User: How can a nanobody cover a surface where oily side chains lie among charged ones, without burying a charge that has no partner? My target is a DNA-binding LytR/AlgR family response regulator from Arcicella, possibly just one domain of it.

Target sequence: MIPQHIFQIQFKLGKRATFFANEIIFFEGEINYTRIHFAMGKTRLISKTLSNVEERVNTDCFLRINRKYLVNQKFISKVGRKSIVLLDGRILPISRRKRFVVS

Starting nanobody: QVQLVESGGGVVQPGRSLRLSCAASGFSVSIWRLGWYRQAPGKQRELVARIEPVDDETNYADSVKGRFTISRDNSKNTMYLQMNSLKPEDTAVYYCAAGNMFSRPDEFKHWGQGTQVTVSS

The two are predicted to dock like this:
Amino acid sequence: MIPQHIFQIQFKLGKRATFFANEIIFFEGEINYTRIHFAMGKTRLISKTLSNVEERVNTDCFLRINRKYLVNQKFISKVGRKSIVLLDGRILPISRRKRFVVS
Amino acid sequence: QVQLVESGGGVVQPGRSLRLSCAASGFSVSIWRLGWYRQAPGKQRELVARIEPVDDETNYADSVKGRFTISRDNSKNTMYLQMNSLKPEDTAVYYCAAGNMFSRPDEFKHWGQGTQVTVSS
């Protein structure tokens, strides 16, 4: 079975990279850039905003928890009232707007 | 790849109990909002119960409060609906549903096929 690609990232000078969902723990927004945090521990900076990345990923797989973080659900171990805990123990805050959306 | 499969429906007499199960695959029940809906013949589908991933906060339709209990077992990736003191008006097709915990509480993206519950003497 061929693995499904999640998105392509275009680097400067037209180069591209393709990543599988299971490679990425979360995306971190840095103003006009996004830092990709890989499961293997490395990071990579891309020239896309976090919102642009969010439009390109599978929203069943990656959850926007605040303006700074877009998180792979498979790496979430616990969801708290104000934060999530990742499988590696890192704790990321949930924005007030994202806590308990009421109809 | 997200899939929800209901089971546990059947025909029972008034006053009896049933437990519905909803087995999930393709996502973790621990981080998604989960719900049970029902649709009786000739009526619109209505929310029965909802459980949030944070602190397992629950919400119930007034017609089932005190009789029905929604729960989840994260180790089995399964949601349940315990239905006690069943009444003929509980007769319906019951659907499990899953939605993004950051969406509106009544917005569910994934649905099961339904299981029939019939309460009659």

Reply: Its binding loops, the CDRs, must match both shape and charge. All structures and binding effects here are computed, and none is measured. Numbering runs sequentially along each chain, not by an antibody scheme.

At the start, binder I31 in CDR1 rests against target Q73, I76 and V79. In CDR2, binder V54 meets target G80 and F100, and binder D55 pairs with target R81. In CDR3, binder M101 and F102 touch mostly nonpolar side chains, while binder K109 and H110 engage target D60. Each design is made from the best so far, the template.

User: Would you expect V54M to help this binder engage the target?

Reply: No, it is predicted to hinder engagement. Valine sits against target G80 and F100, whereas the methionine design has no reliable placement. The longer side chain may not fit beside the target's loop. The template keeps valine.

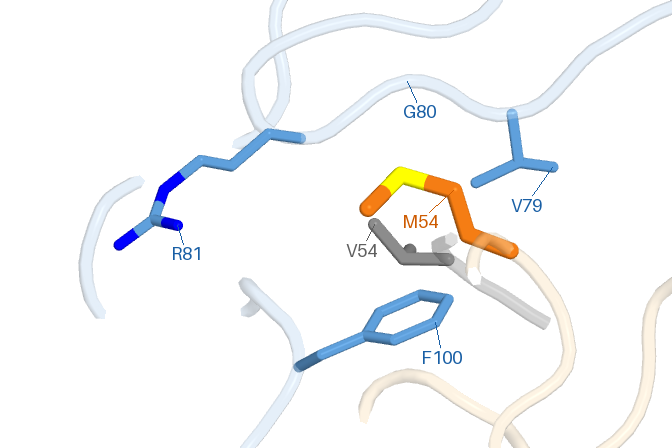
Binder V54M, with the old side chain in gray, the new one in orange, and target V79, G80, R81 and F100 in blue. Dashes in these pictures mark polar contacts in a single prediction; the description keeps to bonds found in a majority of the models.

User: Is the V54S design a stronger or weaker binder than the template?

Reply: Neither, it is predicted to be about on par. The binder shifts, and serine touches target V79 and G80 instead of G80 and F100. A small polar residue seems tolerable here, but the template stays.

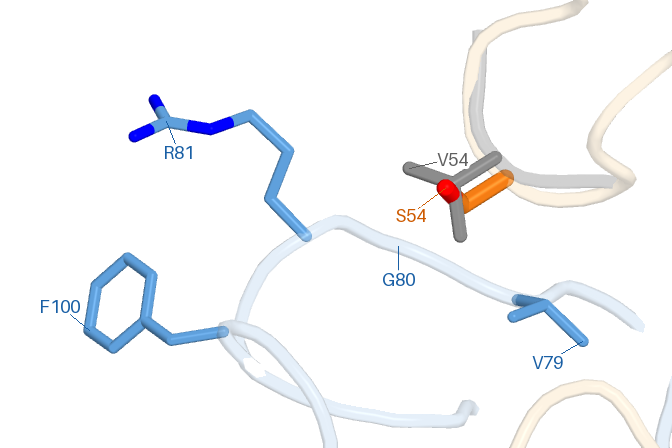
Binder V54S beside target V79, G80, R81 and F100.

User: Does M101F strengthen or weaken the complex?

Reply: It strengthens the modelled complex. Methionine at this CDR3 position reaches only target V79, while phenylalanine also reaches L63 and I84. Its broad, rigid ring probably fills this hydrophobic patch better. Elsewhere, binder E57 gains a salt bridge to target R81 and binder R104 meets target F100, though binder F102 loses target I94. This design becomes the template.

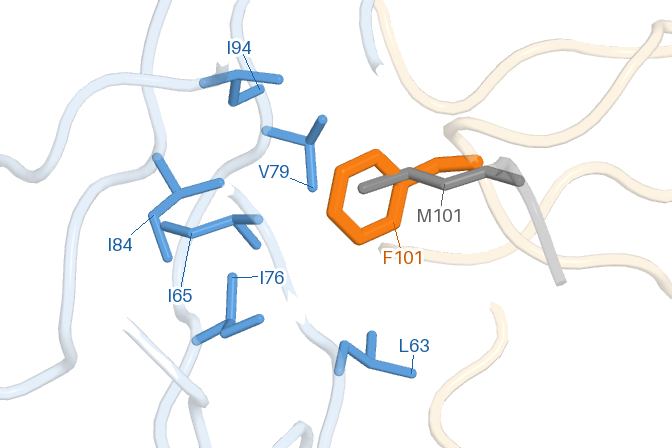
Binder M101F among target L63, I65, I76, V79, I84 and I94.

User: How would you characterise the effect of D55E on binding?

Reply: Neutral: predicted binding is essentially unaltered. Glutamate is one carbon longer and keeps the salt bridge to target R81, while binder E57 loses its bridge to that arginine. The two acids may compete for one partner. The swap is not kept.

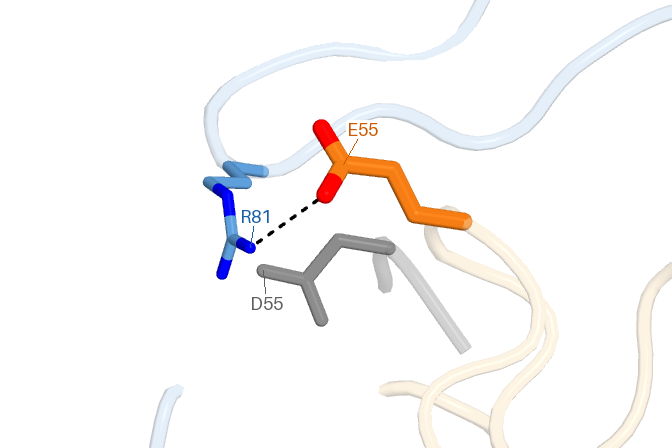
Binder D55E beside target R81.

User: True or false: D55T with S103G would cost the binder some of its binding.

Reply: True, and the predicted loss is large. In the template, binder D55 pairs with target R81, and binder S103 in CDR3 only grazes target F100. With both swaps, no dependable binding arrangement emerges. Threonine removes a charge and glycine may loosen the loop, so either could be responsible. Both are dropped.

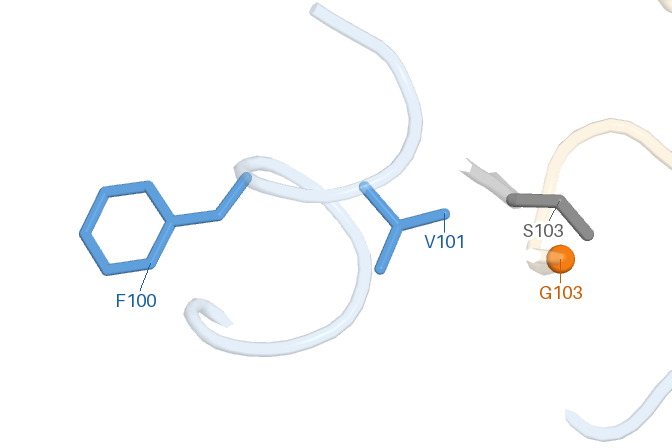
Binder S103G near target F100 and V101.

User: True or false: with E57Y, the binder no longer binds as well as the template.

Reply: False; it is expected to bind about as well. This CDR2 position trades a salt bridge with target R81 for packing against target V102. Meanwhile, target F100 regains contact with binder V54 and loses binder R104. The gains and losses may cancel, and the template is unchanged.

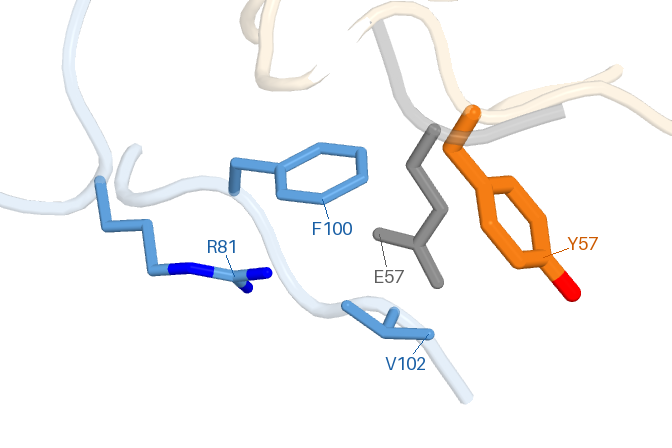
Binder E57Y near target R81, F100 and V102.

User: Would you expect V54E to help engagement?

Reply: No, the prediction is that it hinders it. Valine now nestles against target V79, G80 and R81, and the glutamate design cannot be placed with confidence. Despite the nearby arginine, a longer side chain that needs water around its charge may suit this spot poorly. Valine stays.

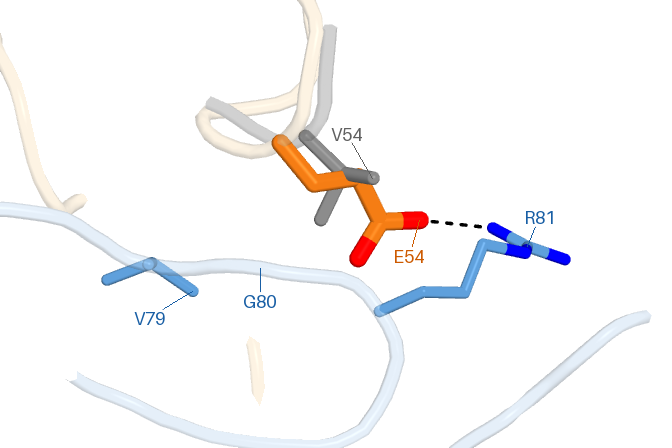
Binder V54E beside target V79, G80 and R81.

User: Is the R104W design stronger or weaker than the template?

Reply: Neither, its computed binding is similar. This CDR3 residue leaves target F100 for K98 and R99 as the binder repositions. Binder S28 gains a backbone hydrogen bond to target Q73, and binder F101 exchanges target I84 for R96. However, binder F102 loses target K98, and binder R33 comes close to target R96, another positive charge. With no net gain, the swap is set aside.

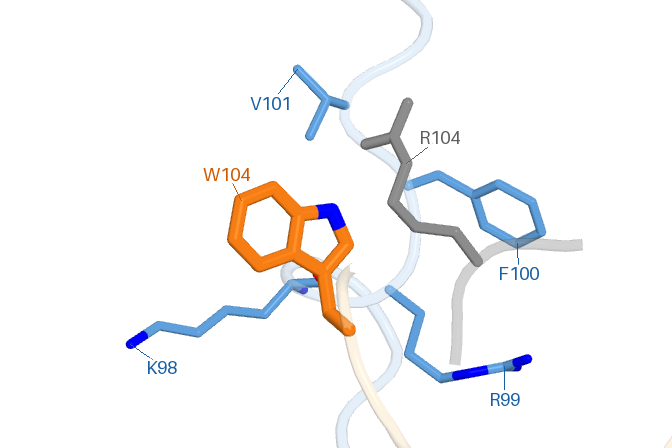
Binder R104W near target K98, R99, F100 and V101, with the old binder laid onto the new pose.

User: Does F102L strengthen or weaken the complex?

Reply: It is predicted to strengthen it. Leucine keeps phenylalanine's contacts with target L63 and K98 and adds I65. Its CDR3 neighbours gain too: binder N100 meets target L63, and binder F101 reaches target I76. A smaller hydrophobic side chain may let the loop settle closer. F102L joins the template.

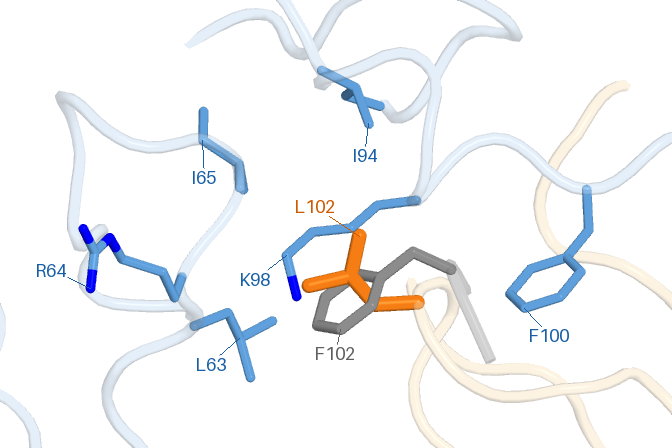
Binder F102L among target L63, R64, I65, I94, K98 and F100.

User: What effect does D106N have on binding?

Reply: A neutral one, by prediction. Neither aspartate nor asparagine makes lasting contact with the target from this CDR3 position, which may be why removing the charge matters little. The template keeps aspartate.

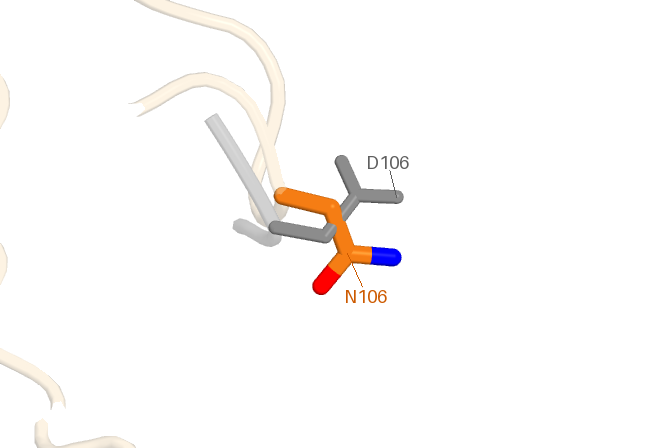
Binder D106N, with no target residue close enough to be drawn.

User: True or false: I31H with F101V would cost some binding.

Reply: True, much of the predicted binding is lost, and the design finds no convincing position on the target. In the template, binder I31 covers target Q73, I76 and V79, while binder F101 spans target L63, I76, V79, I84 and I94. Histidine is more polar and valine much smaller than the residues they replace, so either could spoil this packing. Neither is kept.

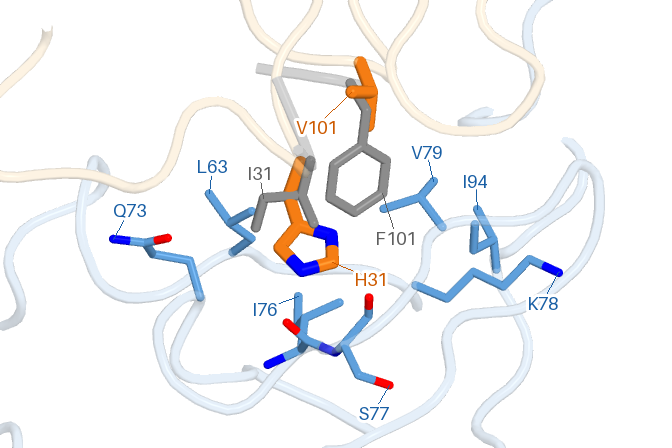
Binder I31H and F101V laid onto the earlier design's pose, near target L63, Q73, I76, V79 and I94.

User: True or false: with E57Y on the present template, the binder no longer binds as well.

Reply: False; it is now predicted to bind better. Glutamate pairs with target R81 and touches V102, whereas tyrosine gives up the salt bridge and lies against both target F100 and V102. The same swap is neutral without F102L, so the changed CDR3 may help the ring reach target F100. E57Y is carried forward.

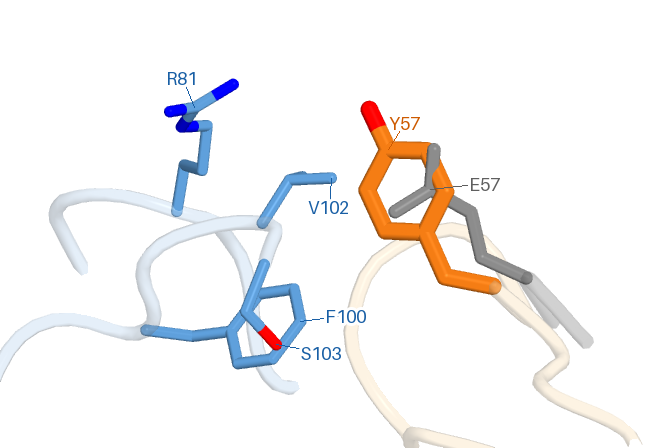
Binder E57Y near target R81, F100, V102 and S103.

User: Would you expect Y57E with F101I to help engagement?

Reply: No, they are expected to hinder it severely. Binder E57 recovers the bridge to target R81 but lacks tyrosine's packing against target F100 and V102. Binder I101 holds target V79 but loses L63, I76 and I84. Other contacts rearrange, including a new hydrogen bond from binder W32 to target Q73. Lost packing at both swapped positions may contribute, and the template stands.

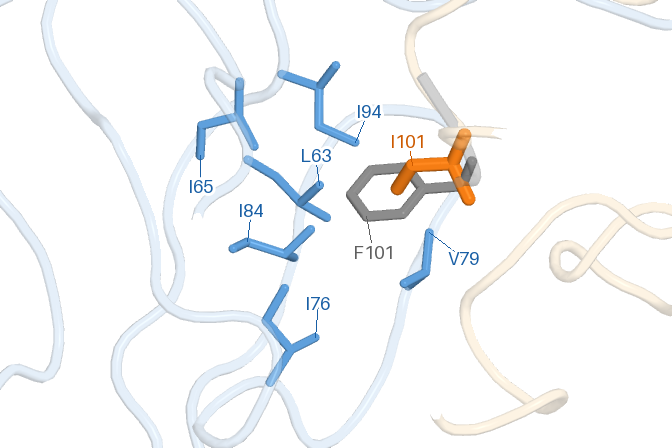
Binder F101I among target L63, I65, I76, V79, I84 and I94.

User: Is the design with D55E and G99A stronger or weaker than the template?

Reply: Stronger, as modelled. Binder D55 has no persistent contact in this template, while the longer glutamate lies along target R81 and forms a salt bridge. Binder position 99 in CDR3 makes no steady contact either way, yet binder F101 gains target I65 and binder L102 gains target R64. Alanine might stiffen the loop, but neither swap can take sole credit. Both enter the template.

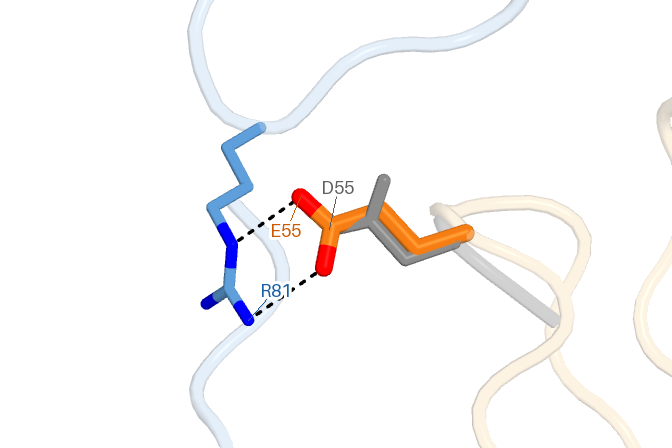
Binder D55E next to target R81.

User: Does L102R strengthen or weaken the complex?

Reply: It greatly weakens the predicted complex. Leucine contacts target L63, R64, I65 and K98. Arginine adds a hydrogen bond to the backbone of target R64, but abandons L63 and I65 and brings its positive charge near target K98. Binder Y57 also loses target F100. Repulsion and lost packing probably outweigh the new bond, and leucine stays.

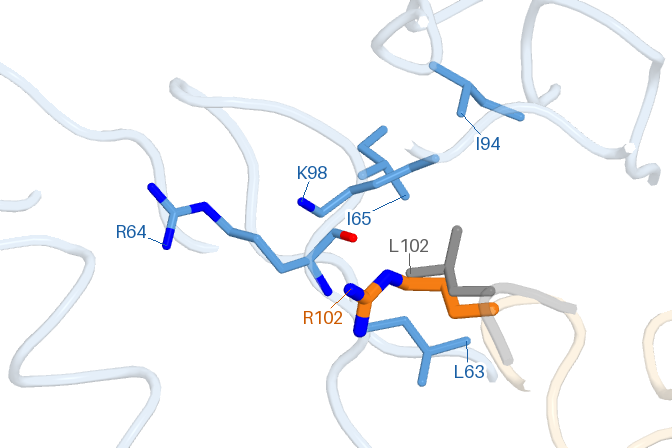
Binder L102R among target L63, R64, I65, I94 and K98.

User: How would you characterise I31D together with V54L?

Reply: Very unfavourable: predicted binding suffers badly, and the binder's placement becomes uncertain. Aspartate puts a charge where binder I31 covers target Q73, I76 and V79. Leucine adds bulk where binder V54 fits against target V79, G80, R81 and F100. Either might do the damage, and both are discarded.

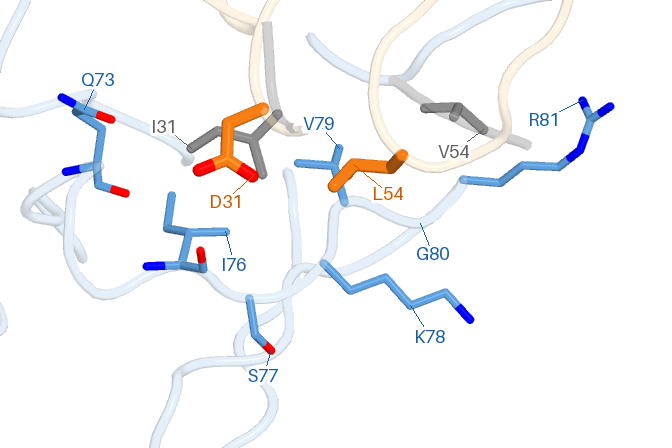
Binder I31D and V54L laid onto the earlier design's pose, near target Q73, I76, V79, G80 and R81.

User: True or false: F101I alone would cost some binding.

Reply: True, the computed loss is large. Isoleucine keeps target L63 and V79 but misses I65, I76 and I84. Binder E55 and Y57 also lose their packing against target R81 and F100, respectively. Since isoleucine is hydrophobic too, the ring's size and shape appear to be what matters. Phenylalanine stays.

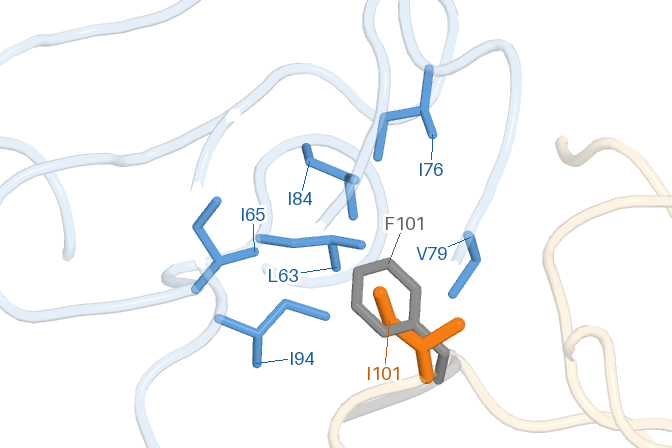
Binder F101I facing target L63, I65, I76, V79, I84 and I94.

User: True or false: with V54K, the binder no longer binds as well as the template.

Reply: True, it is predicted to bind less well. Lysine retains target G80 but loses V79, R81 and F100, and binder E55 loses its salt bridge to target R81. A long, positive side chain may disturb that pairing. New contacts, such as binder F101 with target I94, do not appear to compensate. The template keeps valine.

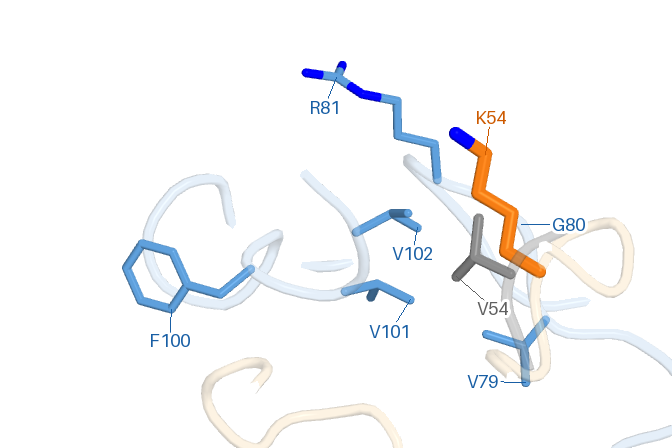
Binder V54K near target V79, G80, R81, F100, V101 and V102.

User: Which design is best overall?

Reply: The one carrying D55E, E57Y, G99A, M101F and F102L. It is predicted to bind far better than the start, and its interface is modelled with confidence.

Its sequence: QVQLVESGGGVVQPGRSLRLSCAASGFSVSIWRLGWYRQAPGKQRELVARIEPVEDYTNYADSVKGRFTISRDNSKNTMYLQMNSLKPEDTAVYYCAAANFLSRPDEFKHWGQGTQVTVSS

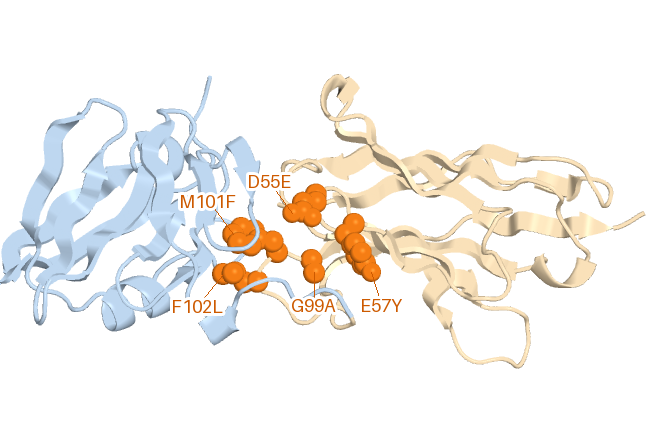
The whole final complex, with the target in pale blue, the binder in pale orange and the side chains that differ from the start as orange spheres.

User: So what does this target want from a binder?

Reply: The predictions favour a closely fitted hydrophobic centre in CDR3. That means an aromatic ring at binder position 101, spanning target L63, I65, I76, V79 and I84, and leucine at binder position 102. Binder I31 extends that packing, although it is never swapped alone.

In CDR2, they favour a small residue at 54, with valine retained and serine tolerated. With leucine at 102, they also favour tyrosine at 57, against target F100 and V102. Charged partners complete the interface: binder E55 pairs with target R81, though its benefit appears only alongside G99A, and binder K109 and H110, never varied, engage target D60.

They argue against replacing the ring at binder position 101 with a smaller branched side chain, putting arginine at 102 beside target K98, or placing long side chains at binder position 54, whether charged or not.